Student: The target is a DUF3833 domain-containing protein from Caulobacter.

Target sequence: MIWRRGERAHVDGDSFEPARLFRPESFFLGRTEGWGVAKGPFGQIVRRCRIHTEGRLDEAYQALHLDELFVWDDGGQEEWRWAMRRGMDGRYAAAEALVGSGIEGRYDGCDYVLSFLRPVQPKGPRFRFVTRFTLLAPDVAMKSVRLSLFGAPIASMVAFHRQID

Starting nanobody: QVQLQESGGGLVQAGGSLRLSCAKSGRTFSNYTMGWFRQAPGKEREFVAAISSNFGIANYADSVKGRFTILRDKGMNTAYLQMNSLEPEDTAVYYCAAWGYSSDDKGWEFFWGQGTQVTVSS

The predicted pose of the binder on its target:
């Protein structure tokens, strides 16, 4: 519903800039904090988490190294370790500790999208992950993750990250 | 650990029906999904149907909608796949699966059954 107007309701800070590219090497350099929910295949929330990231530039490889720590509401913790380097064509080459190298990212508009196969258990099946980053403000990004196996939706996650440093 | 045992496969003529069963035994975990996948000779395994543990909410692959129904027995760890109007293209090994979050192990888990053959003759 649009409120009938007696006056303009334009507040500073509510304006949106034109969409900007999400750049992992810029957004994740330094520290971020995040909040997320993991969902089952039917949309039910199964876990909540806090997420802490630390990104640093590795000058030997000209790459961003990114540590992600998930602290789940049941006391569990997970760590993901990334290395990301931007290529000449604007595409990112990425590696993750359980996937190895060869992960490629692509832009869909201004959003950055990764697709890769990874187990969630050390000896379990390899799920297809599709991860999308959307810049919402200069210091705030949304991360959405979908997991599938042979076309079946298995789980998903939505998280929001805010730069601290 | 968790074990899944399928039964009910066999040979049926096109247009016929079969009901598959999958019994889950072993460790209990909450909020898990049961489902069916299939693999035809020379093809990749593909999703067929899944059903939630608590609400009976089901999801189906487009190729089986309206012909297959997934059901889950209340109070028991058993899922069923009712397959009607079978076509030769439904010929495959059908695999039961169960997955979800395990609060005891604090992680996601996924388990396969051994598979049961369904053959649809023309």
């Amino acid at each position: 519903m649009i409120w009938r107007r007696g006056e303009r309701a334009h507040v500073d800070g509510d304006s949106f800039e034109p969409a900007r590219l999400f750049r992992p090497e810029s957004f994740f350099l330094g520290r971020t904090e995040g909040w997320g929910v993991a969902k089952g295949p039917f949309g039910q929330i199964v876990r909540r988490c806090r997420i802490h990231t630390e990104g640093r530039l590795d000058e030997a490889y000209q790459a961003l190294h990114l540590d992600e720590l998930f602290v789940w509401d049941d006391g569990g913790q997970e760590e993901w370790r990334w290395a990301m380097r931007r290529g000449m064509d604007g595409r990112y080459a990425a590696a993750e500790a359980l996937v190895g190298s060869g992960i490629e990212g692509r832009y869909d508009g201004c959003d950055y999208v990764l697709s890769f196969l990874r187990p969630v258990q050390p000896k379990g099946p390899r799920f297809r992950f599709v991860t999308r980053f959307t810049l919402l403000a200069p210091d705030v990004a949304m991360k959405s993750v979908r997991l599938s196996l042979f076309g079946a939706p298995i789980a998903s996650m939505v998280a929001f990250h805010r730069q601290i440093d | 650990q968790v074990q899944l045992q399928e039964s009910g496969g066999g040979l049926v003529q096109a247009g016929g029906s079969l009901r598959l069963s999958c019994a889950k035994s072993g460790r209990t975990f909450s909020n898990y999904t049961m489902g069916w996948f299939r693999q035809a000779p020379g093809k990749e395994r593909e999703f067929v149907a899944a059903i939630s543990s608590n609400f009976g909410i089901a999801n189906y692959a487009d190729s089986v909608k309206g012909r297959f129904t997934i059901l889950r027995d209340k109070g028991m760890n058993t899922a069923y796949l009712q397959m009607n109007s079978l076509e030769p293209e439904d010929t495959a090994v059908y695999y039961c699966a169960a997955w979800g979050y395990s609060s005891d192990d604090k992680g996601w888990e996924f388990f396969w059954g051994q598979g049961t053959q369904v053959t649809v003759s023309s």

All structures and effects on binding here come from computation, not experiment.

What does the binder mutation Trp99Met do in CDR3, numbering sequentially along each chain?

Tutor: It comes out far behind in the prediction. Trp99 rests against target Pro41 and Ile154 and hydrogen-bonds to the Ile154 backbone. With methionine, no reliable binding arrangement emerges, perhaps because a flexible chain cannot replace the broad ring.

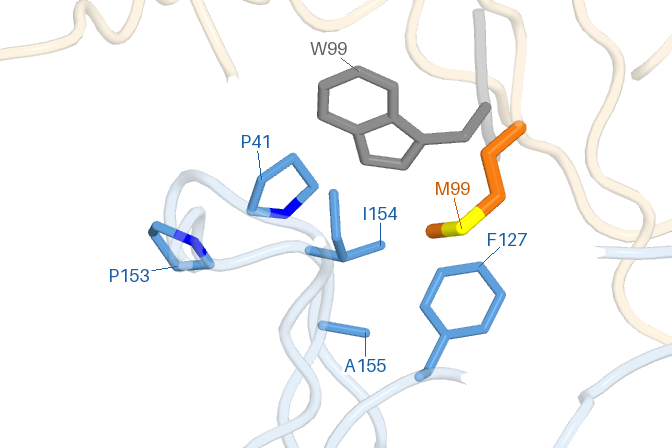
Trp99Met near target Pro41 and Ile154, with the old side chain gray, the new one orange and target residues blue. Each close-up shows one of several predicted models, with close polar atoms joined by dashes; the discussion ignores those that don't recur across predictions.

Student: What about Ser52Phe in CDR2?

Tutor: It underperforms the starting design in silico. Serine touches target Phe42; phenylalanine keeps that contact and also reaches target Gln44. The added bulk may fit poorly despite the extra contact.

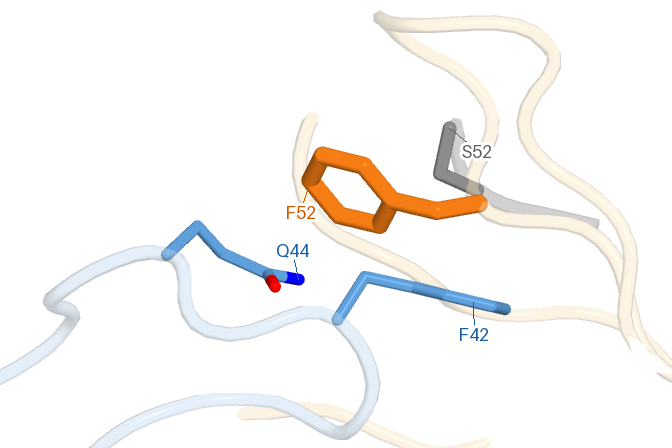
Ser52Phe beside target Phe42 and Gln44.

Student: And Trp108Arg in CDR3?

Tutor: The predicted effect is strongly negative. Trp108 lies against target Val46 and Ala155, whereas the arginine variant cannot be placed with confidence. A charged group probably suits these nonpolar residues badly.

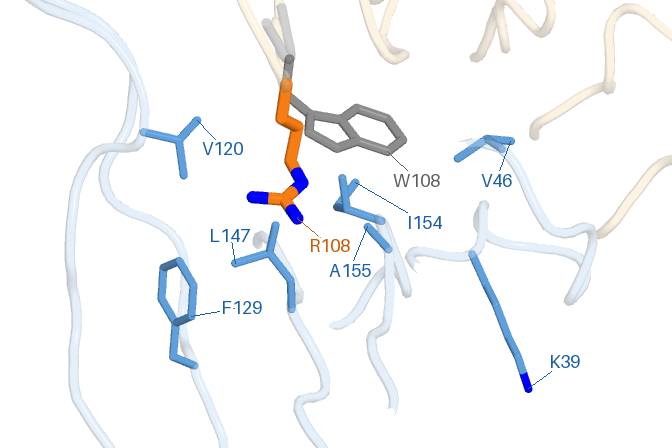
Trp108Arg among target residues including Val46, Ile154 and Ala155.

Student: How does Thr33Asp in CDR1 fare?

Tutor: It is far inferior by the score. Threonine sits against target Pro41, and with aspartate the modelled complex becomes uncertain. Burying a charge against proline could be costly.

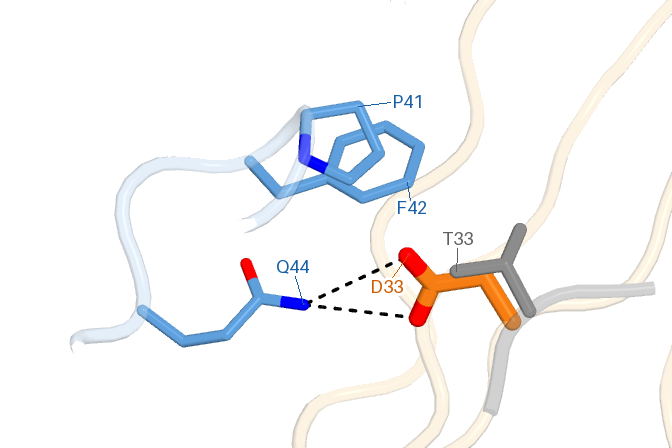
Thr33Asp near target Pro41, Phe42 and Gln44.

Student: And the uncharged Thr33Gln?

Tutor: That is also expected to be a much weaker binder, with no dependable placement on the target. Charge alone therefore cannot explain both results; the spot beside target Pro41 may need threonine's compact shape.

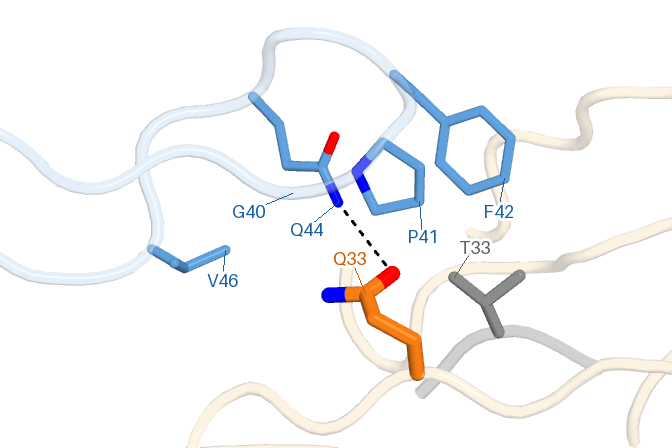
Thr33Gln with target Pro41, Phe42 and their neighbours.

Student: What happens with Tyr101Lys in CDR3?

Tutor: The prediction is essentially unchanged, so the starting design remains the baseline. Tyrosine hydrogen-bonds to target Arg47 and Asp74, while lysine simply touches Asp74. Binder Trp108 also shifts from target Val46 and Ala155 to Phe127 and Ile154. The tyrosine's hydrogen bonds seem dispensable.

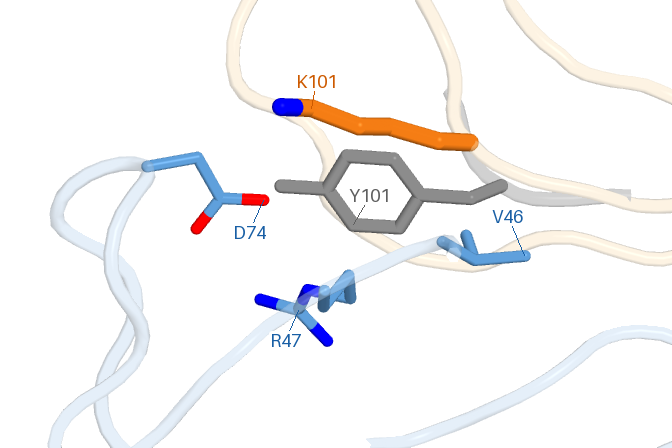
Tyr101Lys beside target Val46, Arg47 and Asp74.

Student: What does Phe110Tyr do in the same loop?

Tutor: It underperforms heavily in silico. Phe110 nestles among target Pro125, Phe127, Leu149 and Ile154, and adding a hydroxyl leaves no trustworthy model of the complex. That greasy patch probably cannot satisfy a buried polar group.

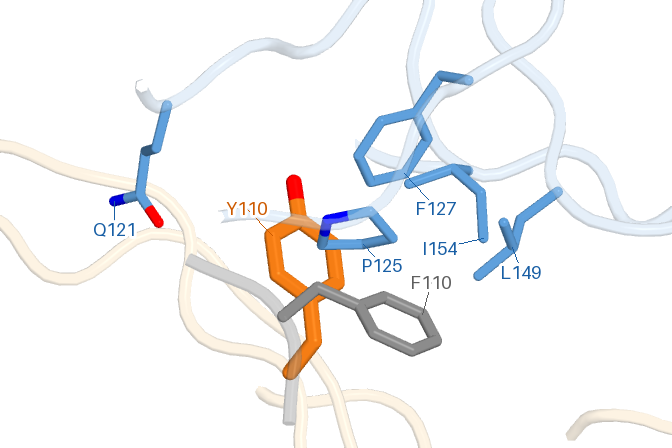
Phe110Tyr amid target Pro125, Phe127, Leu149 and Ile154.

Student: How about Gly107Met, also in CDR3?

Tutor: It comes out ahead in the prediction and becomes the baseline. Glycine has no consistent target contact, while methionine reaches target Gln121. Binder Glu44 and Lys106 gain contacts with target Phe150 and Asp74, respectively, although binder Trp99 loses its hydrogen bond. The added packing may outweigh that loss.

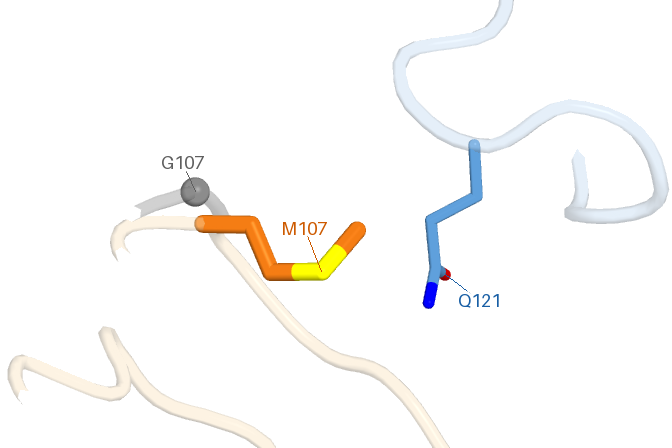
Gly107Met next to target Gln121.

Student: And Lys106Ala, next door?

Tutor: It is inferior by the score to the new baseline. Lysine leans on target Asp74 and hydrogen-bonds to its backbone; alanine only grazes target Gly76 and Glu78. Losing that reach plausibly matters, though contacts elsewhere also rearrange.

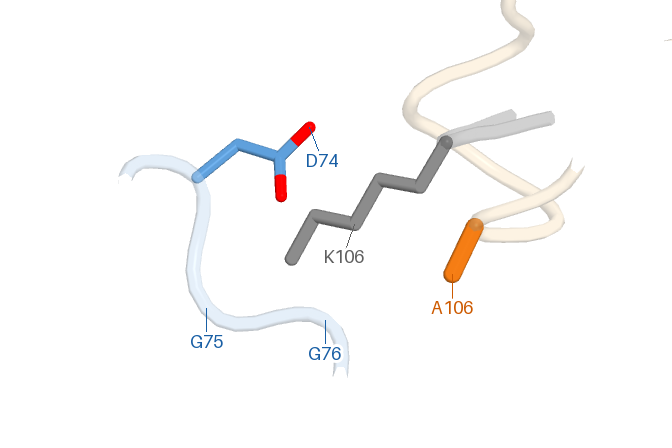
Lys106Ala near target Asp74, Gly75 and Gly76.

Student: What about a larger residue there, Lys106Tyr?

Tutor: The predicted effect is negative again. Tyrosine lies along target Asp74, Gly75 and Gly76 but lacks the hydrogen bond. Both replacements suggest that lysine's polar interaction matters more here than covering surface.

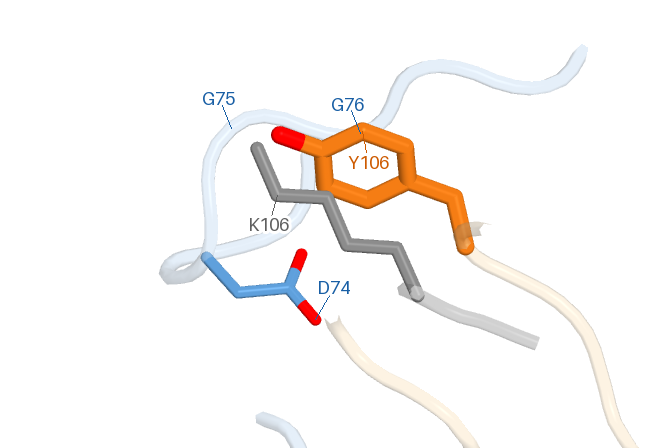
Lys106Tyr alongside target Asp74, Gly75 and Gly76.

Student: How does the Tyr101Phe trial turn out?

Tutor: It outperforms the baseline in silico and is carried forward with Met107. The ring still contacts target Val46 and Arg47, while the hydrogen bonds to Arg47 and Asp74 disappear. As the lysine trial at this position also suggests, those bonds may not repay the cost of taking the hydroxyl out of water.

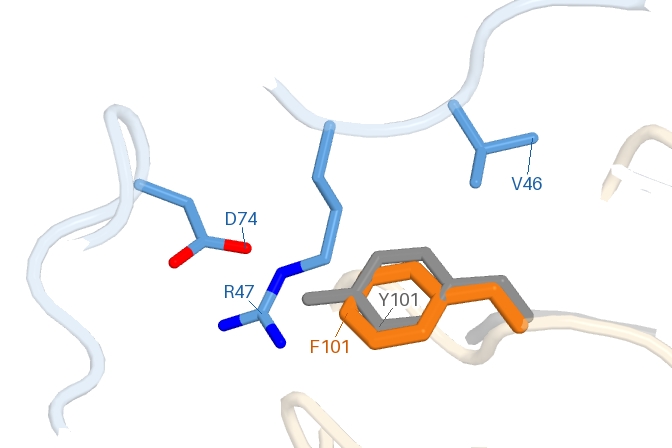
Tyr101Phe beside target Val46, Arg47 and Asp74.

Student: What does Thr33Leu do back in CDR1?

Tutor: It falls far behind in the prediction. Both residues touch target Pro41 and Phe42, so the contacts do not explain the drop. A need for threonine's small, branched shape would fit this result as well as aspartate and glutamine.

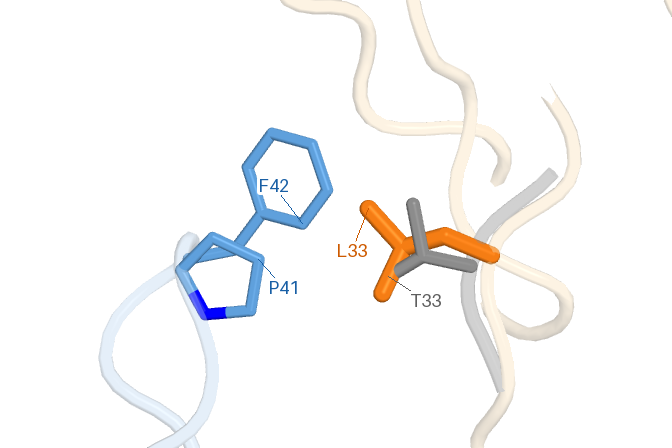
Thr33Leu with target Pro41 and Phe42.

Student: And Ile57Leu in CDR2?

Tutor: It is about level by the score, so Ile57 stays. Either isomer meets target Phe42, apparently offering a similar nonpolar surface.

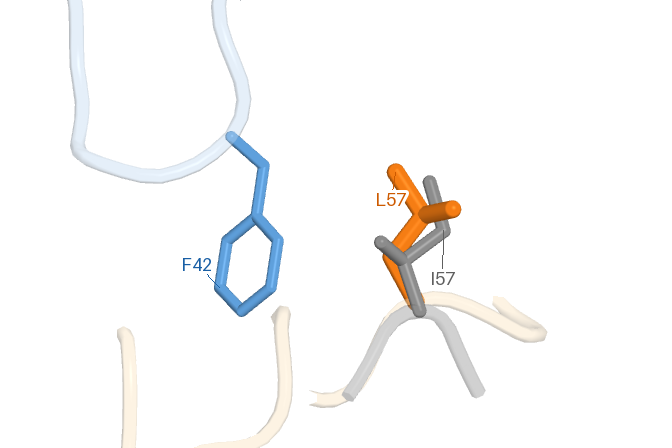
Ile57Leu next to target Phe42.

Student: What about Ile51Tyr in that loop?

Tutor: This variant is expected to be a weaker binder. Both residues only brush target Phe42. Elsewhere some contacts form, but binder Thr33 loses its packing against Phe42, as does binder Lys106 against target Asp74. The effect may be indirect, through loop shape.

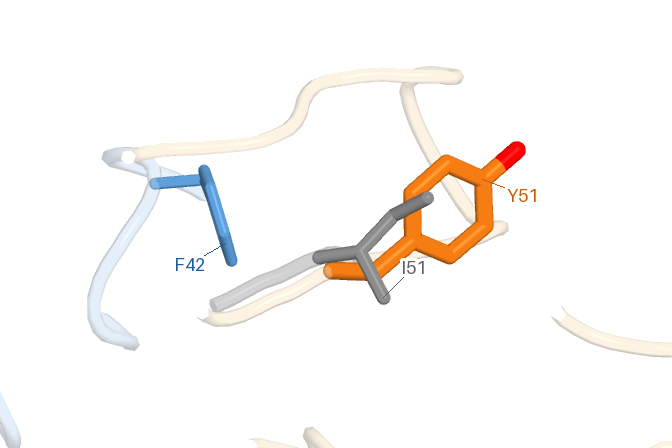
Ile51Tyr near target Phe42.

Student: And Asn59Leu, also in CDR2?

Tutor: It is superior by the score and is kept. Both side chains contact target Phe42, but nonpolar leucine is probably a better partner for the aromatic ring. Binder Phe110 also gains a backbone hydrogen bond to target Gln121, which may contribute.

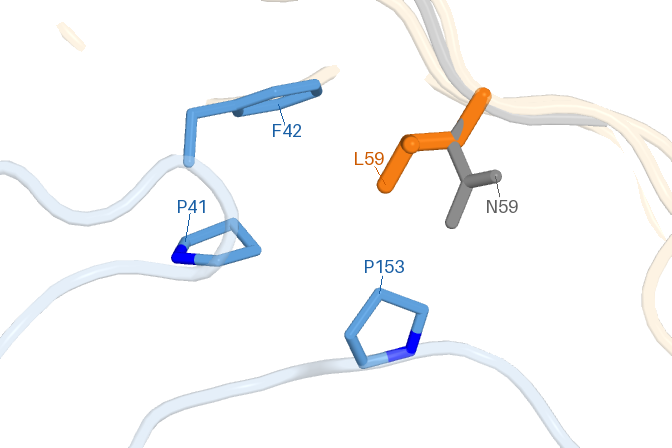
Asn59Leu with target Pro41, Phe42 and Pro153.

Student: Which design is best overall?

Tutor: The one combining Gly107Met, Tyr101Phe and Asn59Leu. It is expected to be a much stronger binder than the starting nanobody, and its interface is modelled with confidence.

Final sequence: QVQLQESGGGLVQAGGSLRLSCAKSGRTFSNYTMGWFRQAPGKEREFVAAISSNFGIALYADSVKGRFTILRDKGMNTAYLQMNSLEPEDTAVYYCAAWGFSSDDKMWEFFWGQGTQVTVSS

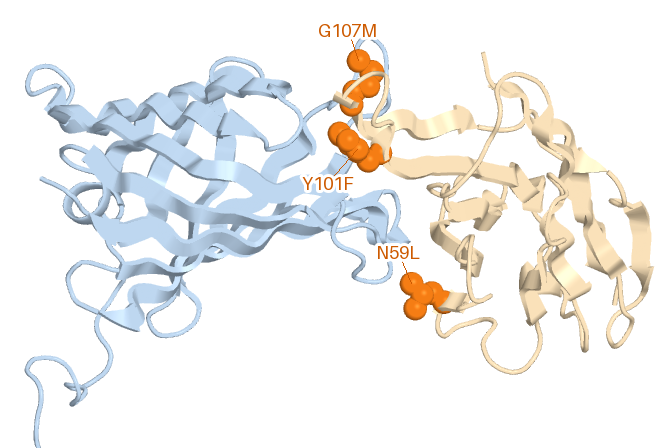
The final complex, with the target pale blue, the binder pale orange and the side chains changed by Asn59Leu, Tyr101Phe and Gly107Met as orange spheres.

Student: So what does this target want from a binder?

Tutor: The predictions favor a largely nonpolar interface led by CDR3 aromatics: Trp99 on target Ile154, Trp108 on target Val46 and Ala155, and Phe110 in the patch around target Phe127 and Leu149. They prefer phenylalanine to tyrosine at binder position 101, lysine at 106 for the target Asp74 backbone, and methionine to glycine at 107, although its contact with target Gln121 does not persist in the final model.

Around target Pro41 and Phe42, they favor small residues, Thr33 and Ser52, alongside aliphatic ones at binder positions 57 and 59. Binder framework residues Phe37, Glu44, Arg45, Phe47 and Trp112 gather around target Phe150, though no trial tests them.

The predictions argue against replacing Thr33, Trp99 or Lys106, introducing bulky rings at binder positions 51 or 52, or placing a charge at 108 or a hydroxyl at 110.